The target is a bacterial ATP-dependent zinc protease, possibly just one domain of it.

Target sequence: MPDHLLVGWREWLSLPELGIRAIKAKIDTGARTSALHAFMVEPFEKDGKEWVRFSMHPKQRNNDLVIQCEAPILDQRMVTDSGGHQEMRYVIESLIVLGQKQWRAEFTLTSRDTMKFRMLLGRTALSDEYYVDPSASYIQGKPPKKSKPKKSTTKK

Starting minibinder sequence: QPRYRGFIYDRKELISVLRKYGKPEDREIVEQAISALENGEELTEEQIRKAREIVFEAARQNQ

Modelled complex:
């Protein structure tokens, strides 16, 4: 099995268009639609198009870091969870980076914290090329931290 | 379900942010907003504007 197509039940992702260098995501083959948890979500107009602004805590179980993201609204739909609760969710599309692969995927923005993870990656975001090992974690590794720019010095 | 058209929030996490990042000069309106969130009430327009301001500033400090 190709190493780049194997993922654990949870992985580190990057969402660079949203400014998210690293976020833990649950790989959930039991869910069709991916979701990103945000504690505050509102629409706004930018250049004649509908955008969503949302705020989130990118670190799992840690509310010290707050980031704010913006993205064009792809859709808006009412979602009913397994407990029968209805929630209106905005849908966005953004680039996902997982290990050596990147692709664009759709995900909803949810304000309901019904998961241990800030992000859930569902079947529509996973191509049928991926294989999930339910006993493994972070197989694709963690995105590297950005370091401070190195000083410009002599070059040879 | 959301009372504010288009404005959606997680009550628990918003309370946490307001407590952590609310400034002393905003104490009265912040305490009113937290009380409303705890009681399942909708925020007033003034409370939403203050909450938005606090969250924006928190995000600026973190970036």
């Amino acid at each position: 099995m190709p190493d780049h197509l194997l993922v654990g039940w949870r992985e580190w992702l990057s969402l660079p268009e949203l400014g998210i260098r690293a976020i833990k995501a649950k790989i959930d083959t039991g869910a069709r639609t991916s979701a990103l948890h945000a504690f505050m979500v509102e629409p706004f107009e930018k250049d004649g198009k509908e955008w969503v602004r949302f705020s989130m805590h990118p670190k799992q179980r840690n509310n010290d870091l707050v980031i704010q993201c913006e993205a064009p609204i792809l859709d808006q739909r009412m979602v009913t969870d397994s407990g029968g609760h209805q929630e209106m969710r905005y849908v966005i599309e953004s680039l996902i980076v997982l290990g050596q692969k990147q692709w664009r995927a759709e995900f909803t923005l949810t304000s309901r914290d019904t998961m241990k993870f800030r992000m859930l990656l569902g079947r529509t975001a996973l191509s049928d090329e991926y294989y999930v090992d339910p006993s493994a974690s972070y197989i694709q590794g963690k995105p590297p931290k950005k370091s401070k720019p190195k000083k410009s010095t002599t070059k040879k | 379900q959301p009372r504010y058209r288009g404005f959606i929030y997680d009550r628990k996490e918003l309370i946490s942010v307001l407590r952590k990042y609310g400034k002393p000069e905003d104490r009265e309106i912040v305490e009113q907003a937290i009380s409303a969130l705890e009681n399942g009430e909708e925020l007033t327009e003034e409370q939403i504007r203050k909450a938005r301001e606090i969250v924006f500033e928190a995000a600026r400090q973190n970036q």

Nothing here was tested at the bench: all structures and all changes in binding are computed.

What happens when the starting binder receives E13Y and R52I?

Prediction: Computed binding goes down sharply, and the mutant cannot be placed reliably. In helix 1, binder E13 lay against target H37, F39 and H57 and formed a salt bridge with R118. In helix 3, binder R52 paired with target E42. Losing both charge pairs may explain the drop. The starting binder remains the working design.

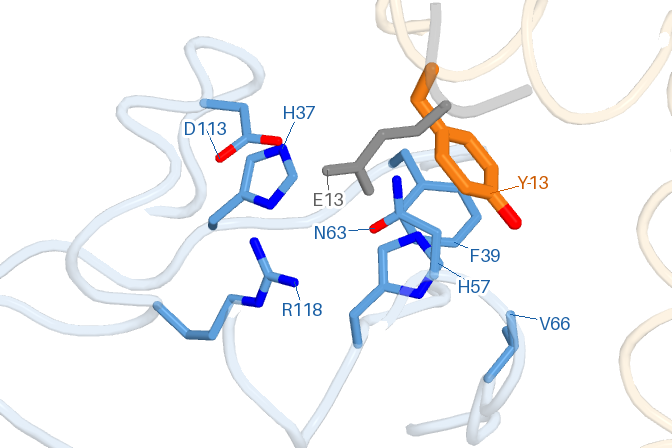
E13Y is shown near target H37, F39, H57 and R118, with the old side chain gray, the new one orange and target residues blue. Throughout, dashed lines are the polar contacts of just the one model drawn; only those that persist from model to model count as bonds in the text.

How does the working design respond to I8P and N62Q?

Prediction: The modelled interaction gets much weaker, with no trustworthy pose. Binder I8, in the strand, made a backbone hydrogen bond with target V41, while binder N62 in helix 3 bonded to the backbone of target V66. Proline lacks an amide hydrogen and could disrupt strand pairing, though N62Q may contribute.

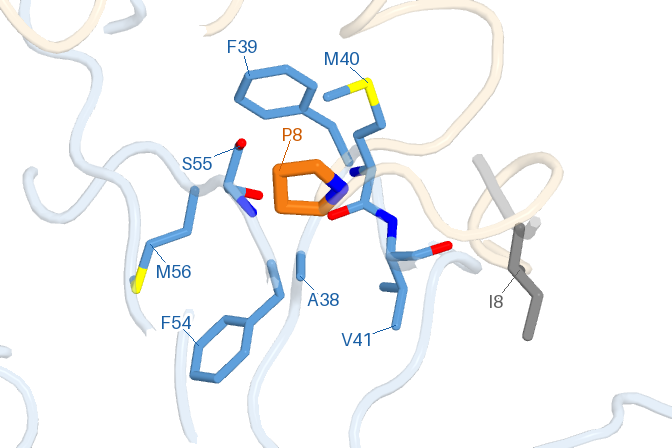
I8P is overlaid on the earlier pose, near target F39, M40 and V41.

What do F7I and E13Y do together?

Prediction: They are predicted to boost binding greatly, and this mutant becomes the working design. Binder I7, in the loop before the strand, keeps phenylalanine's contacts with target M40 and E42. Binder Y13 gives up the salt bridge to target R118 but retains H37, F39 and H57, reaches N63 and hydrogen-bonds to D113. A neutral ring plausibly suits this aromatic patch and avoids repelling D113, but neither mutation is tested alone.

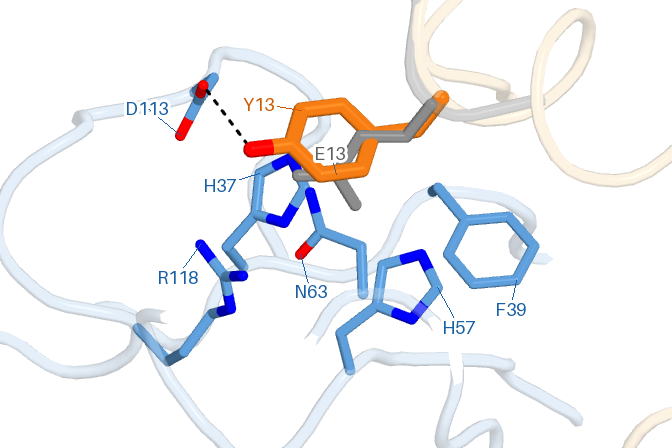
E13Y is shown with target H37, F39, H57, N63 and D113.

What follows from I8V, F56D, A59I and N62Y?

Prediction: The set is computed to be strongly unfavorable. Binder V8 still pairs with target V41 but loses Y90. In helix 3, binder D56 only grazes target Q68, where phenylalanine rested, and binder Y62 lacks the hydrogen bond to target V66. Binder I59 gains target Q68, apparently too little to compensate.

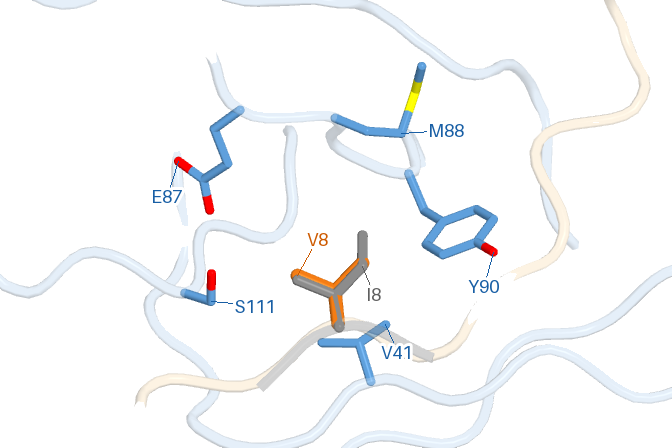
I8V is shown with target V41, M88 and Y90.

Where do R5Q and I48S take the working design?

Prediction: Computed binding falls steeply, and the pose shifts. Binder loop residues R5 and G6 both lose backbone hydrogen bonds to target Y90, and binder S48 in helix 3 loses isoleucine's faint contact with target M40. Since R5 bonded through its backbone, the effect is probably indirect.

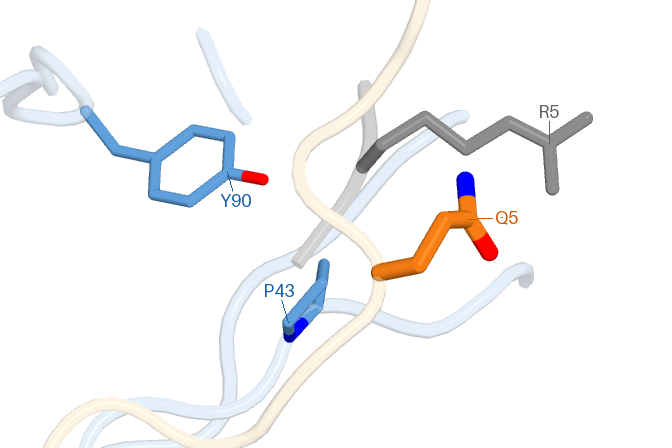
R5Q is shown with target P43 and Y90.

What if R5Q is paired with D10S?

Prediction: This is predicted to diminish binding severely, leaving the pose uncertain. Besides the link from binder R5 to target Y90, the pair affects binder D10, a strand residue that hydrogen-bonded to target H37 and the F39 backbone. Serine may be too short to reach the histidine, but R5Q clouds that reading.

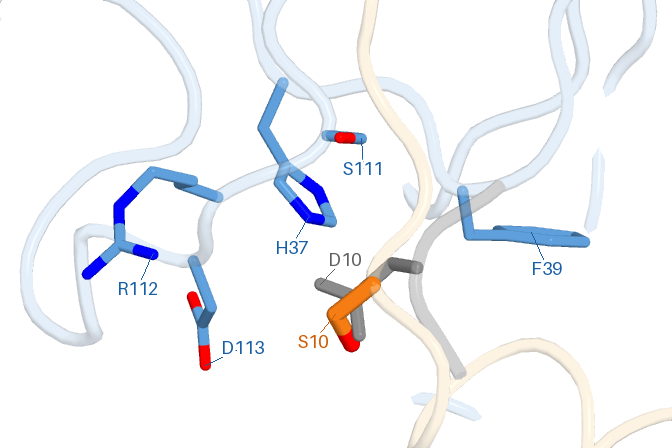
D10S is overlaid on the earlier pose, near target H37, F39 and S111.

How does a mutant with R3K, R5M, Y21L and R52I fare?

Prediction: Its modelled interaction is far weaker, with no dependable placement. Binder R3 only brushed target E50, and binder R5 bonded to target Y90. Leucine cannot reproduce the hydrogen bond from binder Y21 in helix 1 to the target D64 backbone, nor can isoleucine form a salt bridge with target E42. The cause is not isolated.

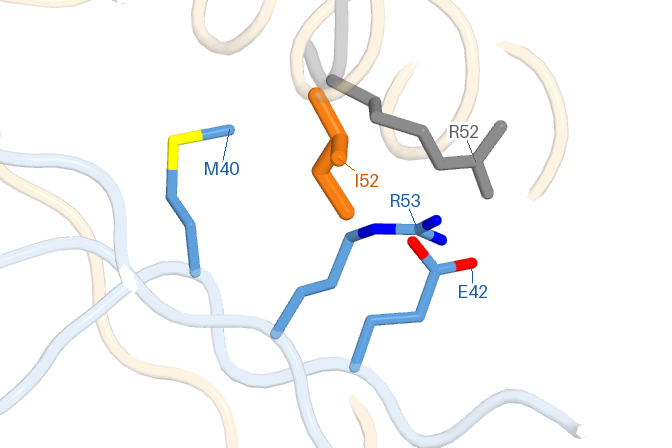
R52I is shown with target M40, E42 and R53.

What is the effect of G6Y with K20D?

Prediction: Computed binding drops heavily, and no convincing pose emerges. Binder G6 bonded through its backbone to target Y90, and tyrosine may restrict that loop. Binder K20 in helix 1 formed a salt bridge with target D64, which aspartate would be expected to repel.

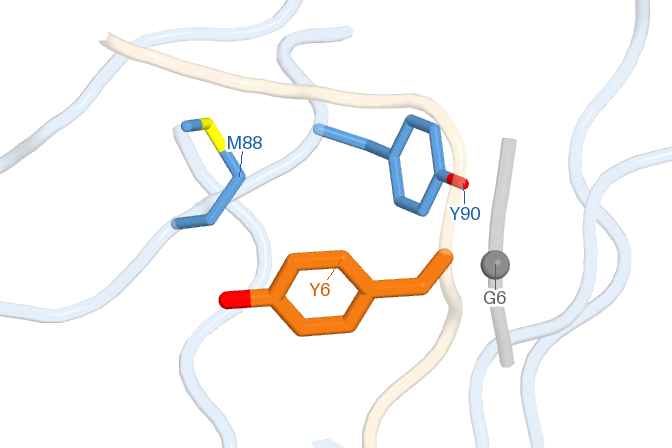
G6Y is overlaid on the earlier pose, near target M88 and Y90.

What comes of R3Y, Y4M, V55T and N62L?

Prediction: The combination is computed to be highly unfavorable, and its position is unresolved. Beside the peripheral R3, binder Y4 nestled against target E50, I73, Q76 and Y90. Binder V55 in helix 3 covered target F39 and M40, a greasy surface that may suit threonine less. Binder L62 also lacks asparagine's polar amide.

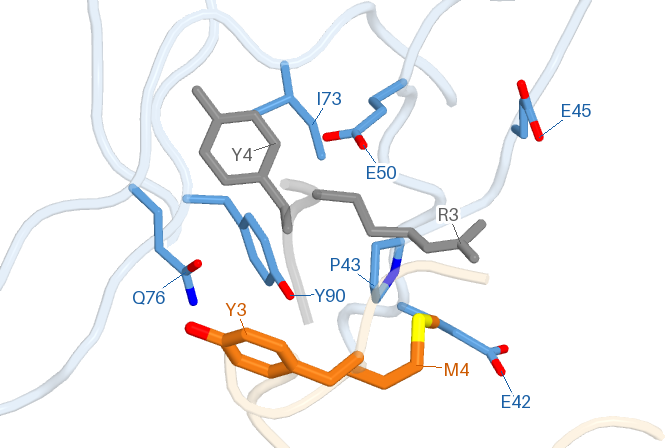
Y4M and R3Y are overlaid on the earlier pose, near target E50, I73, Q76 and Y90.

How do P2S, Y13R, A58R and N62E affect binding?

Prediction: They are predicted to diminish it greatly, with no reliable pose. Binder P2 had no lasting contact, but the other mutations put charges at the interface. Binder R13 might be repelled by target R118, while binder R58 and E62 replace smaller, neutral residues beside target V66 and L65.

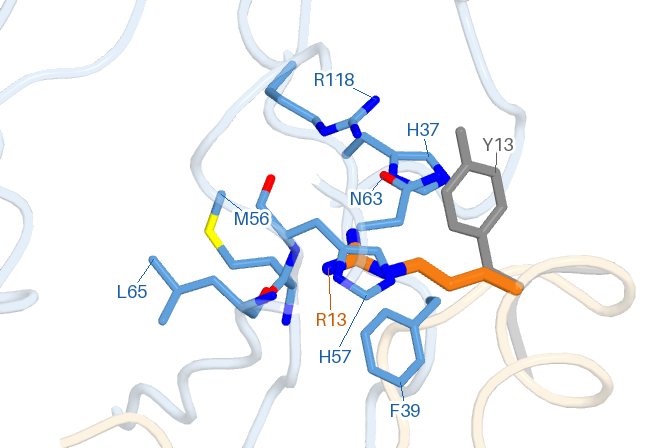
Y13R is overlaid on the earlier pose, near target H37, F39, H57 and R118.

What happens with I8F and Y9V in the binder's strand?

Prediction: The modelled interaction weakens greatly, and the docking is uncertain. Binder I8 paired with target V41 and touched Y90, while binder Y9 only skimmed target F39, M40 and S111. A rigid ring might fit position 8 poorly, or Y9 might support the binder's fold.

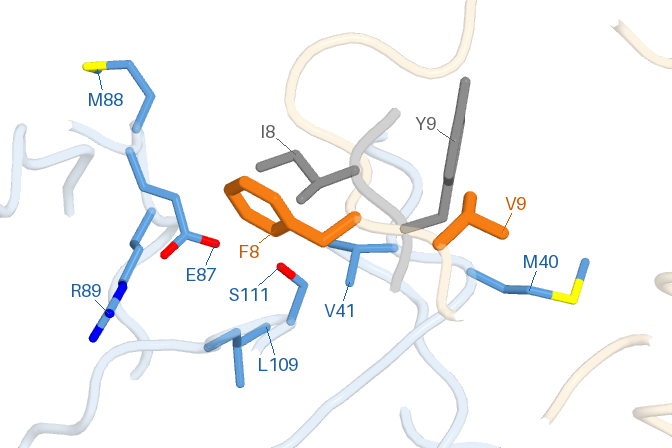
I8F and Y9V are shown with target M40, V41, M88 and S111.

What do Y13W and Q63H bring?

Prediction: Computed binding goes far down, without a credible pose. Binder Q63, the last residue, hardly met target I67, so suspicion falls on position 13. Tryptophan is bulkier and lacks the hydroxyl available for bonding to target D113.

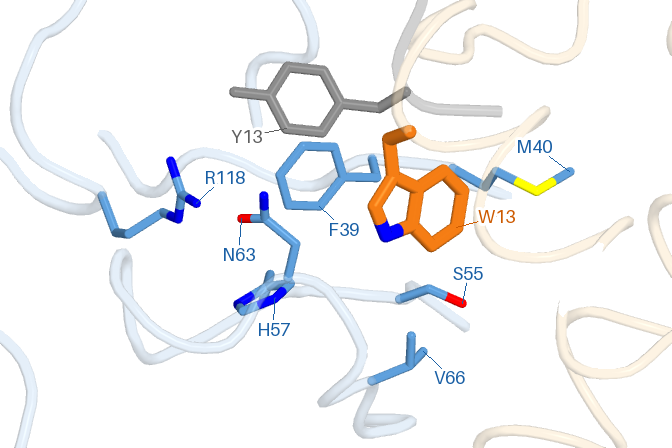
Y13W is shown with target F39, H57, N63 and R118.

And G6F combined with Y13H?

Prediction: A large loss of binding is computed, and the mutant has no well-defined position. A ring again replaces the flexible binder glycine beside target Y90, while a smaller ring replaces binder Y13 at target H37, F39 and H57. Either could be responsible.

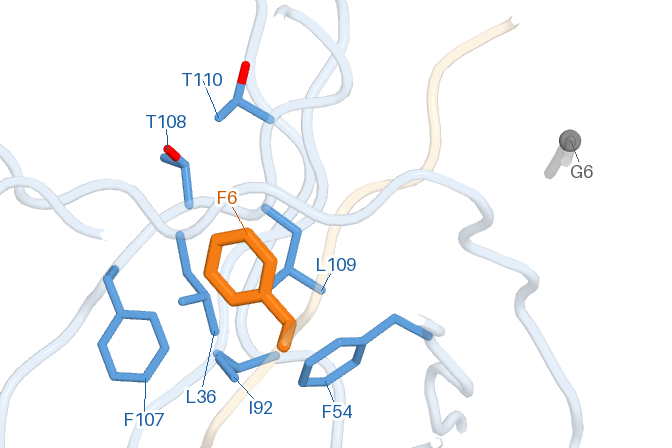
G6F is overlaid on the earlier pose, with target L36, F54, I92 and F107.

How does the binder handle R3E, Y4W, R5P and V55M?

Prediction: These are computed to be very unfavorable, with the pose in doubt. Binder R3, Y4 and R5 ran past target E50 and Y90, and the mutations add negative charge, bulk and rigidity there. Binder M55 may also crowd target F39 and M40.

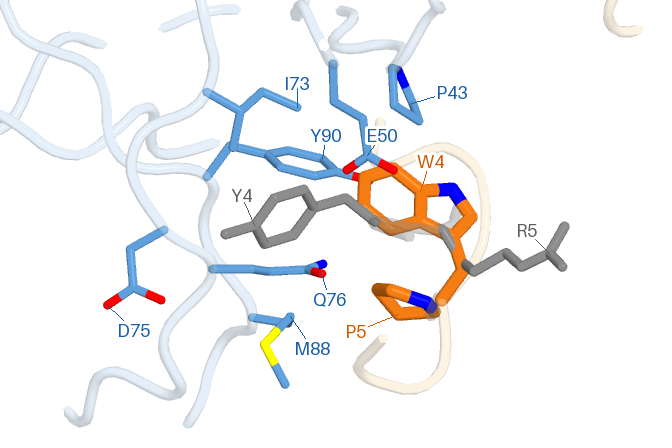
Y4W and R5P are overlaid on the earlier pose, near target E50, I73, Q76 and Y90.

What results from K20V and Y21D in helix 1?

Prediction: The pair is predicted to diminish binding drastically, and no firm placement is found. Both original binder residues held target D64, lysine by a salt bridge and tyrosine by a hydrogen bond to its backbone. Swapping a positive charge for a neighboring negative one probably disfavors this acidic loop.

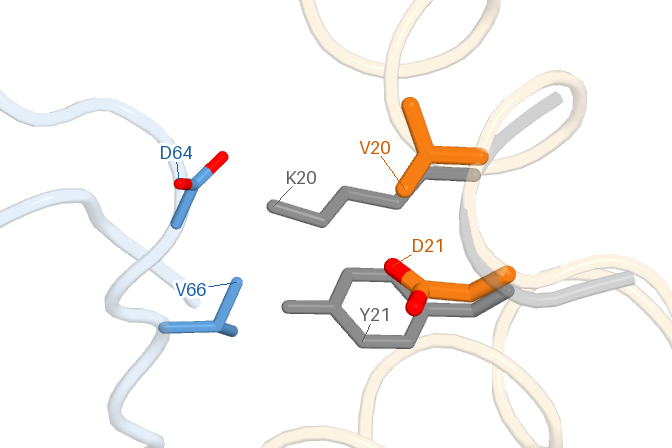
K20V and Y21D are overlaid on the earlier pose, near target D64 and V66.

What if Y13H comes with R3Y?

Prediction: The modelled interaction gets considerably weaker. Binder H13 still meets target H37 and F39 and hydrogen-bonds to H57 and D113, but no longer reaches N63. Binder Y3 trades a glancing contact with target E50 for one with Q76. These modest changes do not readily explain so large a drop.

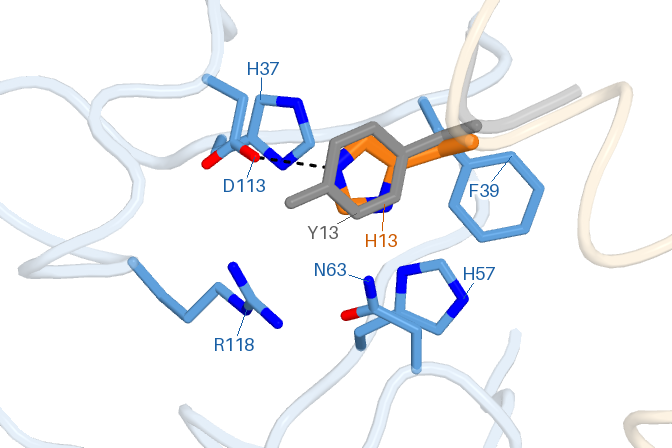
Y13H is shown with target H37, F39, H57, N63 and D113.

Which way do R3P, I7F, R52Q and F56E move binding?

Prediction: Computed binding plunges, and the pose is unreliable. Binder position 7 reverts to phenylalanine beside target M40 and E42, Q52 cannot form a salt bridge with target E42, and E56 removes a ring from target Q68. Binder R3 made little contact. Added negative charge near an acidic target residue may contribute.

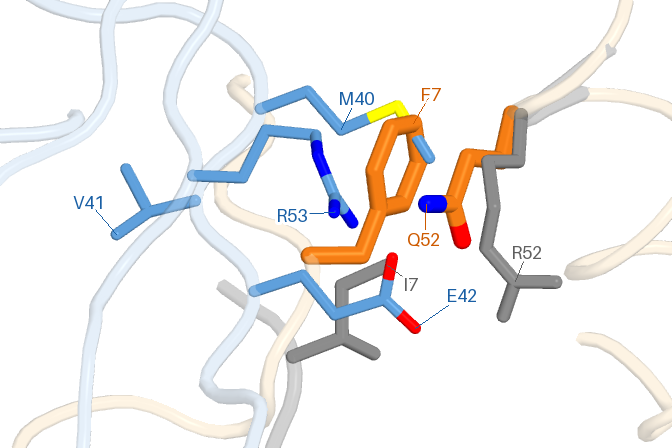
I7F and R52Q are overlaid on the earlier pose, near target M40 and E42.

What do I8M, I15A, R52I and F56A do?

Prediction: The modelled interaction gets stronger, and this mutant becomes the working design. Binder M8 keeps its backbone bond to target V41 and its Y90 contact, and now also nestles against V41 and M88. Binder I52 exchanges the salt bridge for close contact with target M40 and E42, while binder I7 loses M40. Binder A56 scarcely reaches target Q68, and position 15 stays off the interface. Better nonpolar packing is a plausible cause, but no single mutation can be credited.

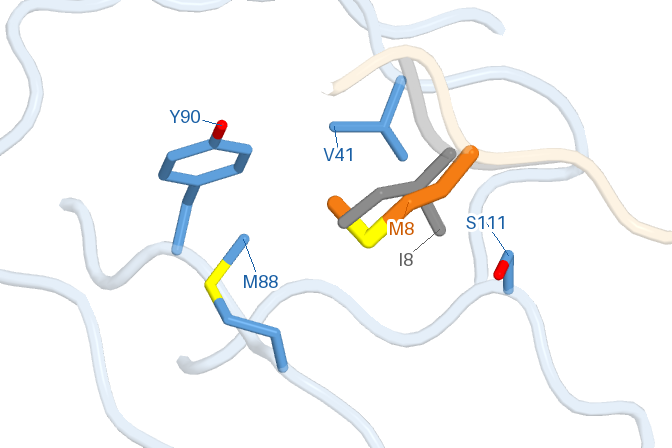
I8M is shown with target V41, M88 and Y90.

This design is the best overall, with a confidently modelled interface and far stronger predicted binding than the start. It carries F7I, I8M, E13Y, I15A, R52I and F56A.

Final sequence: QPRYRGIMYDRKYLASVLRKYGKPEDREIVEQAISALENGEELTEEQIRKAIEIVAEAARQNQ

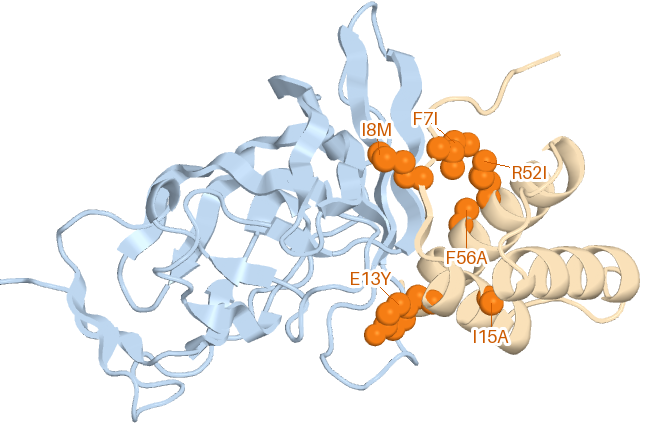
The final complex is shown with the target pale blue, the binder pale orange and the changed side chains as orange spheres.

The predictions favor a binder strand that pairs with target F39 and V41, with flexible, nonpolar M8 reaching target M88 and Y90 and binder D10 hydrogen-bonding to target H37. They favor tyrosine at binder position 13, against target H37, F39 and H57, and aliphatic side chains at 7, 14, 17, 52 and 55 around target F39, M40 and E42. Binder K20 and Y21 supply a positive charge and a hydrogen bond for target D64, while small A58 and A59 and polar N62 meet target L65 to Q68.

The predictions disfavor mutants with proline in the strand, rings at binder position 6, acids at 20 or 21, or replacements for Y13 or N62. These mutations all came with others, and context matters: E13Y and R52I each appear in both gains and losses of computed binding.